Our starting design is an 83-residue minibinder that rests two helices against a DUF4174 domain-containing protein from Algoriphagus. Every structure and every effect on binding here is computed by a model, and none is measured.

The target sequence: MNWLIAFVFMSLFQKDCVPEDLLWKHRILIYTGEGDFSAWLSEDLAKDLTTRKLLYFQFREYKLRNSNFKEPIQSVAFLRKLELDPTVKEKWVLIGLDGGIKNSGIGTPTPAAIFRIIDAMPMRQFEIRPGDK

The starting binder: MTKEEKMKLLKRIGQAMKKYAEKQNPGNEKIVSQVMDVYAAIGVWLLGKRPGVDVEKIKKMSDDELVEFMKKVKKEYEEEQAQ

The two are predicted to dock like this:
């Protein structure tokens, strides 16, 4: 095999982020569906997302449409976390800092509902405690 | 210990326990996640409420030592919750 072809092949598969690259850095919301996701795109939400370390990834028809993450991703790896049943067209999963699926649901998730779930997590409750004296 | 230092230690504990849980339950992400939820709660209890925690000793533990330690802490946690 030509070394140039091998180099190009290897370059095509390098460095795009997978969910495992975000462990202990971010919580991850993955959504697929045709629902109204516009609430997530509001600039007013930026601080609430940052304090919760929350990244969202909105997919439609297996393509990434919107995210607050600015680096390239391996969309298949994120979509696989949804564990889609062929009959399910609209679904979300919430992945905690440890990479575990903490909750999931059918339909379009709202920021308020997701924040409520995150704020009940032991790690989040510890994060928002006042500093030790 | 600062809050930031406690968060780093919770991360370190989580990393060790995740590796252990994945080894014990290969390919079963649901069970691994359930185990991680249990040990997240235990870690927060350990660093927030349990008296006499030797943080410097915990910081020096290997992954295997930390897993065995957290199993012992889990027993203590369960006994306290039963009272």
């Amino acid at each position: 095999m030509n070394w140039l072809i091998a180099f190009v092949f290897m370059s095509l598969f390098q460095k795009d982020c997978v969910p495992e690259d975000l462990l202990w850095k971010h919580r991850i919301l993955i959504y697929t569906g045709e629902g109204d996701f516009s609430a997530w795109l509001s600039e007013d939400l930026a601080k609430d997302l940052t304090t919760r370390k929350l990244l969202y990834f909105q997919f439609r028809e297996y393509k990434l449409r919107n995210s607050n993450f600015k680096e390239p991703i391996q969309s298949v790896a994120f979509l696989r976390k949804l564990e889609l049943d062929p009959t399910v067209k609209e679904k979300w999963v919430l992945i905690g800092l440890d990479g575990g699926i903490k909750n999931s649901g059918i339909g379009t998730p709202t920021p308020a509902a997701i924040f409520r779930i995150i704020d009940a997590m032991p790690m989040r409750q510890f994060e928002i405690r006042p500093g030790d004296k | 210990m600062t809050k930031e230092e406690k968060m780093k230690l919770l991360k370190r504990i989580g990393q060790a326990m995740k590796k252990y849980a994945e080894k014990q339950n290969p390919g079963n992400e649901k069970i691994v996640s359930q185990v991680m939820d249990v040990y997240a709660a235990i870690g927060v209890w350990l660093l927030g409420k349990r008296p006499g925690v030797d943080v410097e000793k915990i910081k020096k533990m290997s992954d295997d030592e930390l897993v065995e330690f957290m199993k012992k802490v889990k027993k203590e946690y369960e006994e306290e919750q039963a009272q």

On the binder's first helix, K3, K6, M7 and L10 gather around the target's F126, with M7 and L10 also reaching M123. Further along, K11 and Q15 lie against the target's W24, and K18 hydrogen-bonds to the backbone of its D98. From the second helix, M36 meets D98, A41 and V44 meet P122, and D37 forms a salt bridge with the target's K102.

Each design is made from, and compared with, the best one so far, which we call the parent. Mutations always refer to the binder.

## Design 1: L10M

We begin with L10M, and predicted binding is reduced. Methionine touches the same target residues as leucine, M123 and F126, and the binder's L47 even gains contact with F126. The contacts don't explain the loss, though a branched, less flexible leucine may fit this hydrophobic spot better.

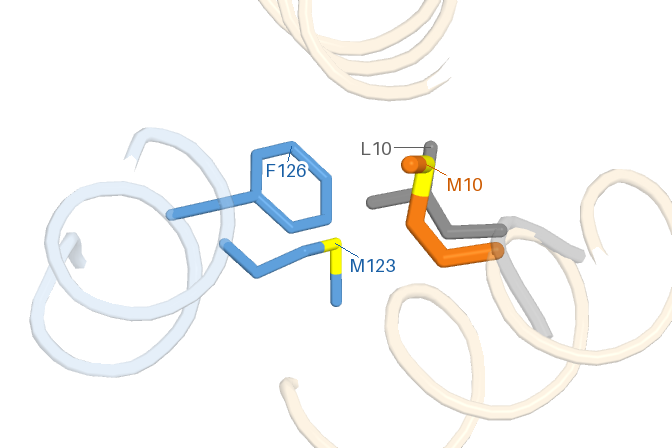
L10M beside M123 and F126, with the old side chain in gray, the new one in orange and target residues in blue. These views use one predicted model apiece and draw its polar contacts as dashes; the text counts only contacts that most of the models share.

## Design 2: K6R+M7H

K6R+M7H underperforms badly in silico. In the parent, both positions lean on the target's F126, and M7 also spans M123 and E127. Now the model cannot place the binder reliably. Trading a pliable, hydrophobic methionine for a polar ring could be the trouble, but we can't separate that from the arginine.

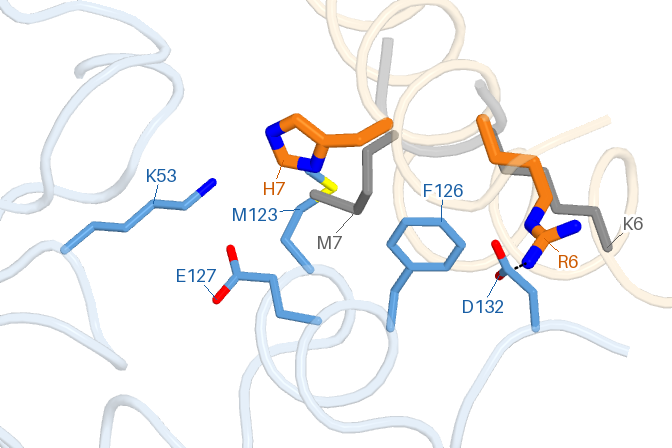
K6R+M7H with the target's M123, F126 and E127.

## Design 3: K18M

With K18M alone, predicted binding is greatly reduced, and no dependable complex emerges. Lysine donates a hydrogen bond to the backbone of the target's D98. Methionine is nearly as long but has no donor, which suggests that the charged tip is what matters here.

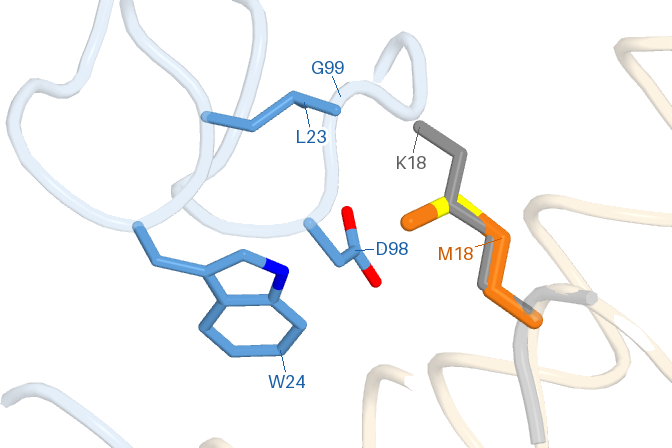
K18M near the target's W24, D98 and G99.

## Design 4: K3R

K3R leaves predicted binding essentially unchanged. Arginine keeps the hydrogen bond to the target's R129 backbone, but exchanges contacts with F126, E127 and G131 for D132 and K133 at the end of the chain. The binder's S33 also picks up a hydrogen bond to K102. The trades appear to cancel, and we keep the parent.

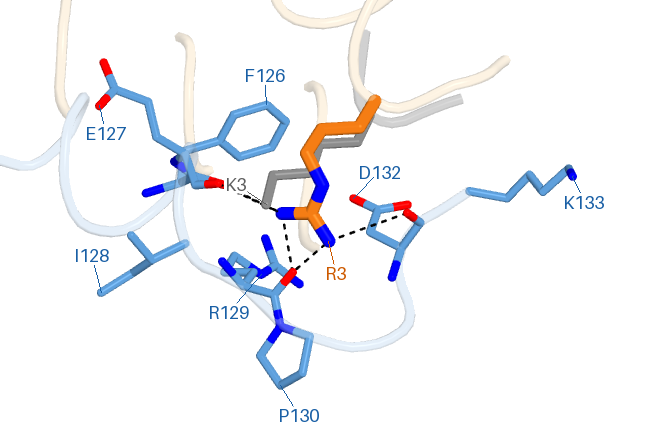
K3R among target residues including E127, R129, D132 and K133.

## Design 5: K3E+L10E+E29R

Next comes K3E+L10E+E29R, which falls far below the parent in silico. The binding mode becomes uncertain. E29R should relieve repulsion from the target's E83, but K3E removes a donor to the backbone of E127 and R129, and L10E puts a charge against hydrophobic M123 and F126. Either might outweigh that relief.

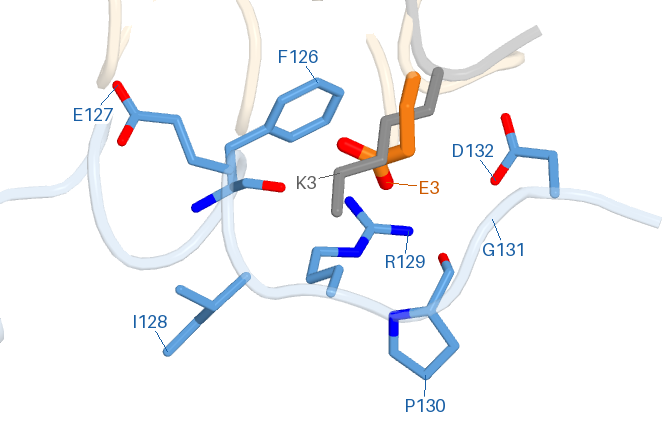
K3E laid onto the parent's pose, near the target's F126, E127 and R129.

## Design 6: G14L

For G14L, predicted binding is greatly improved. Glycine, having no side chain, only grazes the target's W24. Leucine reaches both W24 and M123, apparently filling a gap between hydrophobic residues far apart in sequence, and it also suits a helix better than glycine does. Elsewhere, the binder's M7 lets go of M123, while S33 hydrogen-bonds to K102. This design becomes the parent.

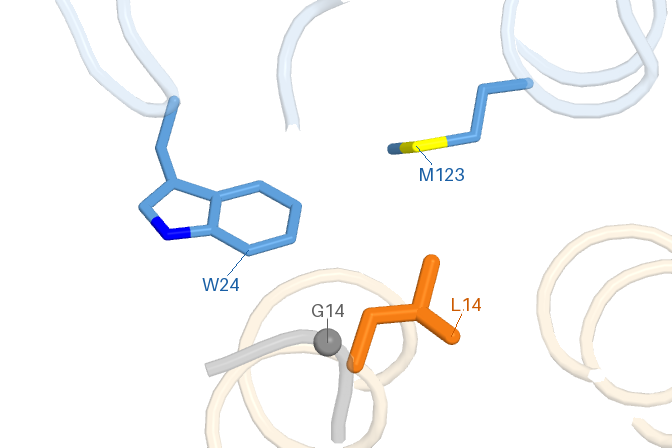
G14L with the target's W24 and M123.

## Design 7: M36Q

M36Q sharply reduces predicted binding. Glutamine still lies against the target's D98, and the losses show up on the binder's first helix: M7 leaves E127, L10 leaves F126, and L14 leaves M123. Perhaps a polar amide at this position disturbs how the helices sit together on the target.

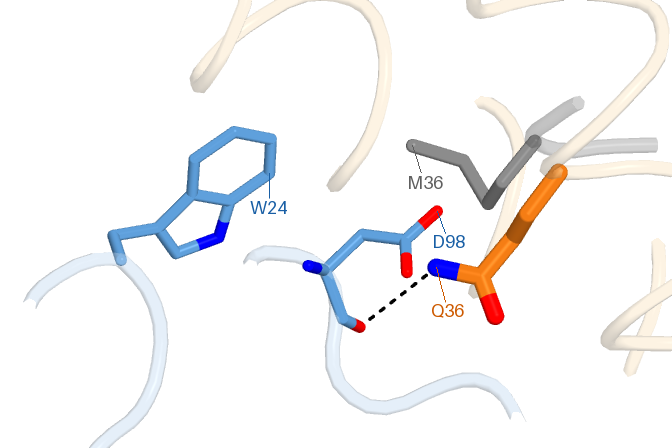
M36Q beside the target's W24 and D98.

## Design 8: M36V

At the same position, M36V performs about like the parent in silico. Valine keeps the contact with the target's D98 despite being much shorter. Taken with the glutamine result, this suggests that nonpolar character counts for more than length here, even next to an aspartate. The parent keeps M36.

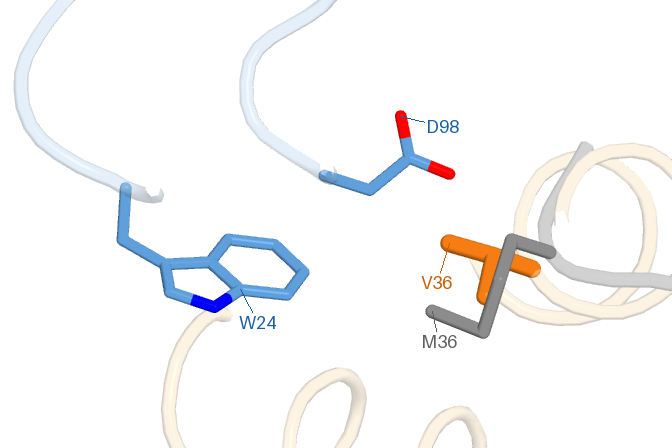
M36V beside the target's W24 and D98.

## Design 9: L10W+L47V

Predicted binding is reduced by L10W+L47V. Tryptophan holds on to the target's M123 but swaps F126 for L97, and valine loses the faint touch that L47 had on F126. The binder's M7 and V44 gain M123, while L14 loses it. The large ring may be displacing a useful neighbor, though the valine could contribute too.

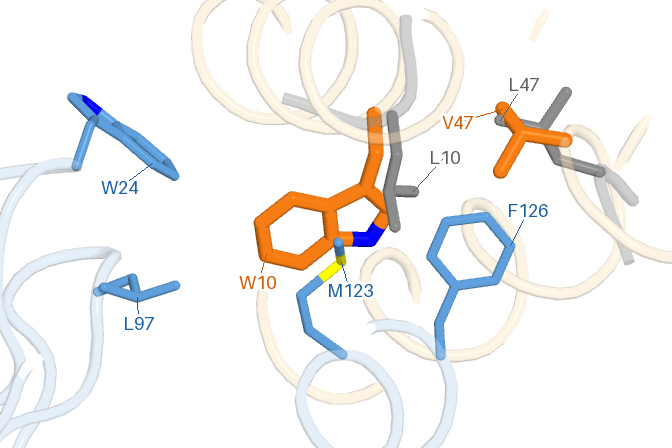
L10W+L47V with the target's W24, L97, M123 and F126.

## Design 10: L10V+G48L

The pair L10V+G48L underperforms by a wide margin in silico. The contacts give little warning: valine still meets the target's M123 and F126, and L48 presses against F126 and R129, which glycine only brushed. Valine may underfill its site, or the new leucine may crowd the interface, and this design can't tell us which.

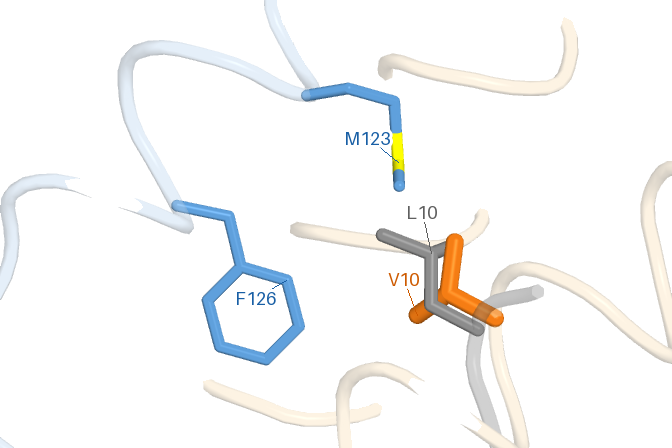
L10V against the target's M123 and F126.

## Design 11: L10K

When we make L10K, predicted binding is severely reduced. The model no longer settles on a trustworthy arrangement. Leucine covers the target's M123 and F126, so lysine would likely have to bury its charge on a nonpolar surface, with little to compensate for the water it sheds.

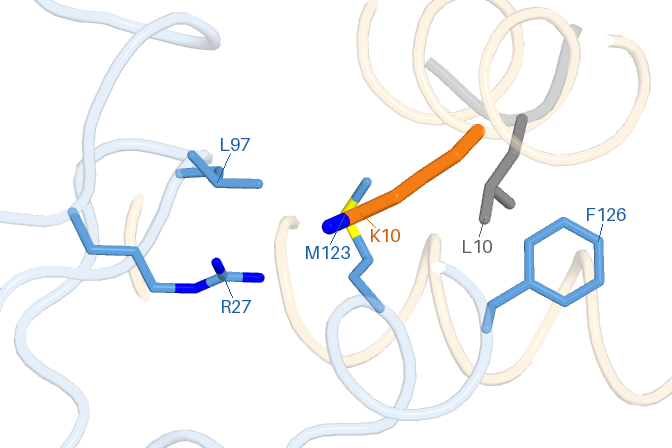
L10K laid onto the parent's pose, with the target's R27, L97, M123 and F126.

## Design 12: M1Q+K6W

M1Q+K6W outperforms the parent in silico. Tryptophan keeps lysine's contact with the target's F126 and adds packing and a hydrogen bond with D132. Q1 makes a backbone-to-backbone hydrogen bond with D132, which methionine hardly reached. The binder's R50 also engages P130 and D132, while K3 gives up E127 and R129. A firmer hold on the target's tail may explain the gain, and we carry both mutations forward.

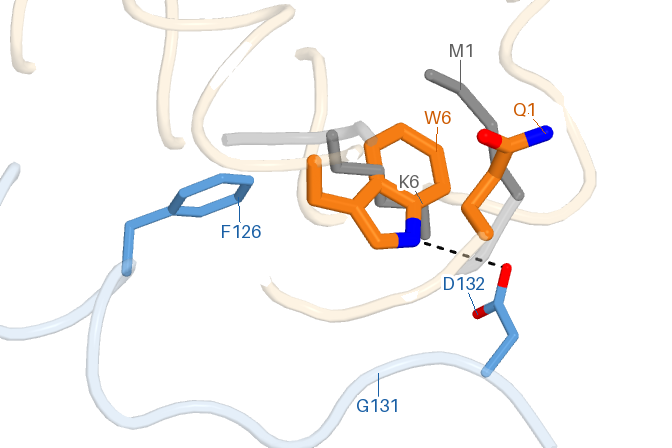
M1Q+K6W with the target's F126, G131 and D132.

## Design 13: Q1S+N25F

With Q1S+N25F, we see reduced predicted binding. Serine loses the backbone bond to the target's D132 and merely skims G131, and the binder's W6 loses D132 as well. Position 25, in a loop, makes no lasting target contact as either residue. A looser tail is one possible cause, but an indirect effect of the phenylalanine is another.

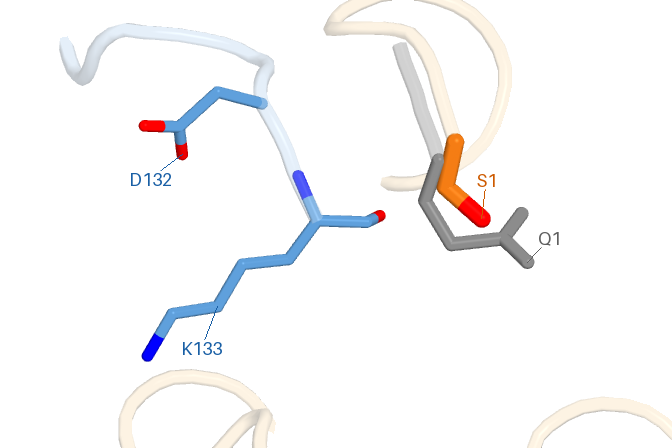
Q1S near the target's D132 and K133.

## Design 14: Q1M+K11Y+K49D

Predicted binding is improved with Q1M+K11Y+K49D. Tyrosine keeps lysine's contact with the target's W24 and extends to L97, a plausible fit for an aromatic ring. K49 had no stable partner and shared the charge of the target's R129, whereas D49 forms a salt bridge with it. Either change could account for the gain.

Methionine returns at position 1, and the hydrogen bonds from positions 1 and 6 to D132 disappear, so those seem dispensable. This is our new parent.

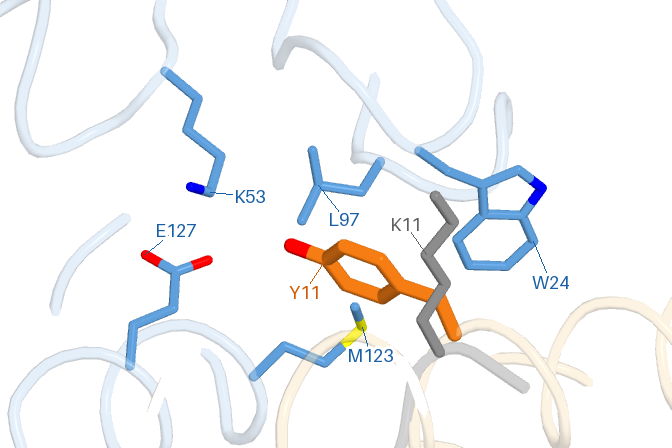
K11Y among target residues including W24, L97 and M123.

## Design 15: D37P+V44G

D37P+V44G brings a large reduction in predicted binding, leaving the binder's placement in doubt. D37 sits near the target's like-charged D98, but it also supplies the salt bridge to K102. V44 covers P122 and F126. Both side chains are lost, and since proline and glycine tend to destabilize helices, the second helix itself may suffer.

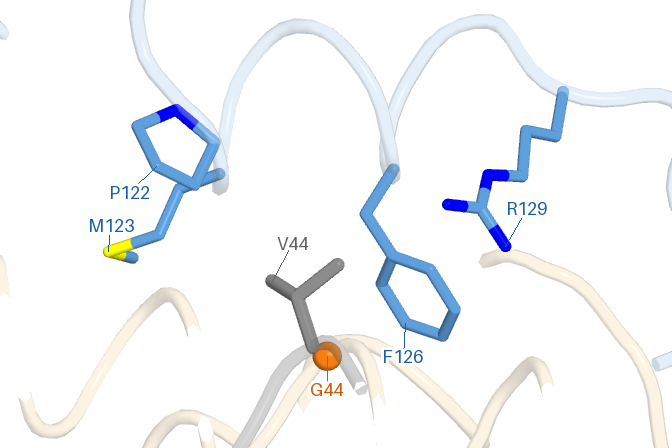
V44G laid onto the parent's pose, with the target's P122, M123, F126 and R129.

## Design 16: G48A

After G48A, predicted binding is about unchanged. The added methyl group turns glancing contacts with the target's F126 and R129 into real packing. There seems to be room for a small side chain but little reward for it, so glycine stays.

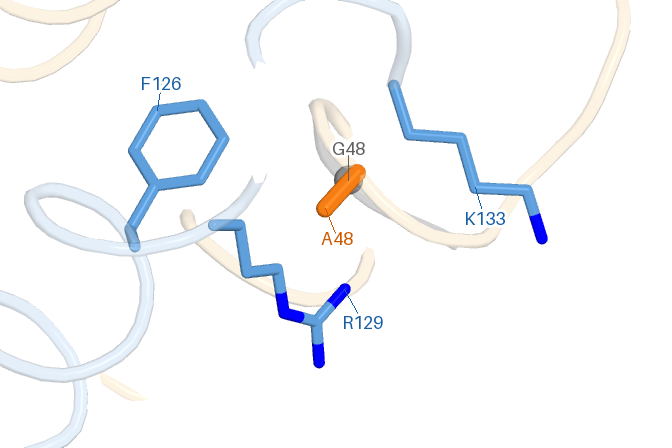
G48A near the target's F126, R129 and K133.

## Design 17: A41V

A41V roughly matches the parent in silico. Valine settles against the target's P122, which alanine scarcely meets in the parent. The binder's Q15 also gains a hydrogen bond to W24, and K18 reaches L23. Why these additions bring no benefit is unclear, and the mutation is not kept.

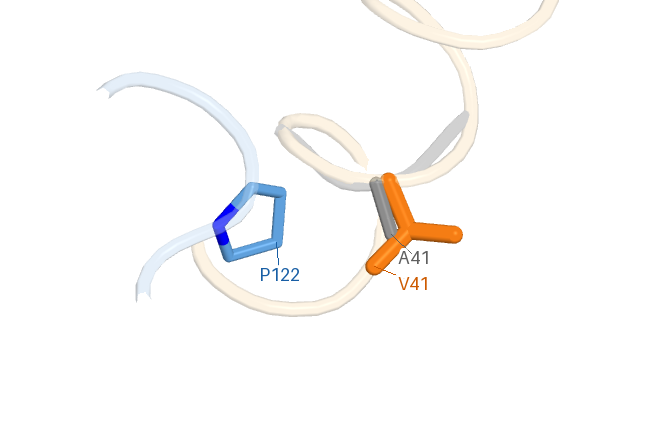
A41V next to the target's P122.

## Design 18: K3S+W6E+M7N

K3S+W6E+M7N underperforms the parent in silico. Serine loses lysine's hydrogen bond to the target's F126 backbone and its contact with E127. E6 and N7 both still touch F126, though N7 no longer reaches E127. Smaller, polar side chains probably cover that aromatic ring less well, but we can't assign the loss to any one of them.

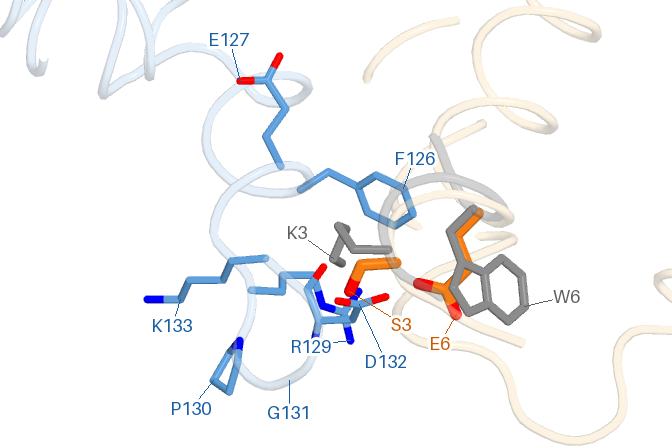
K3S and W6E with target residues including F126, E127 and D132.

## What this target wants

The best design overall is design 14, which carries K6W+K11Y+G14L+K49D relative to the start. Its predicted binding is greatly improved, and its interface is modelled with confidence.

The final binder: MTKEEWMKLLYRILQAMKKYAEKQNPGNEKIVSQVMDVYAAIGVWLLGDRPGVDVEKIKKMSDDELVEFMKKVKKEYEEEQAQ

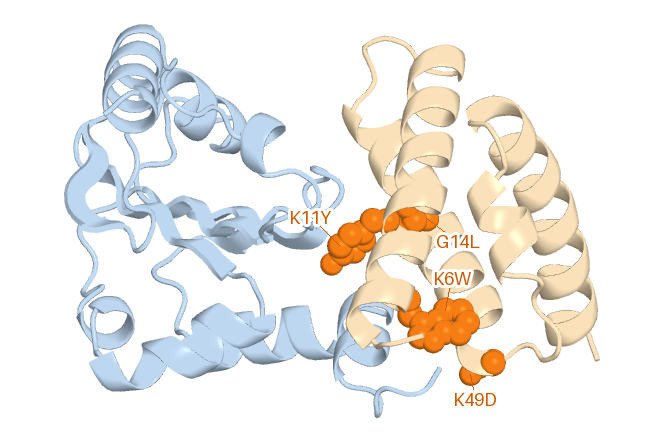
The final complex, with the target in pale blue, the binder in pale orange and side chains that differ from the start as orange spheres.

The predictions favor hydrophobic cover over the target's W24, M123 and F126. The clearest evidence is for leucine at binder position 14, spanning W24 and M123, and at position 10, against M123 and F126, where every design with a replacement does worse. W6, M7, V44 and L47 surround F126, and Y11 meets W24 and L97, although these are only tested in combinations. Position 36 does best with a nonpolar side chain, either methionine or valine.

Around that core, the predictions favor well-placed polar partners: K18 for the target's D98 backbone, and lysine or arginine at position 3 for the backbone near F126 and R129. The best design also pairs D37 with K102 and D49 with R129, though neither bridge is tested alone.

What the predictions discourage is charge at position 10, glutamine at 36, loss of the donor at 18, and probably proline or glycine in place of the second helix's contact residues. Extra contact alone is not enough: slightly larger side chains at 41 and 48 touch more of the target without improving predicted binding.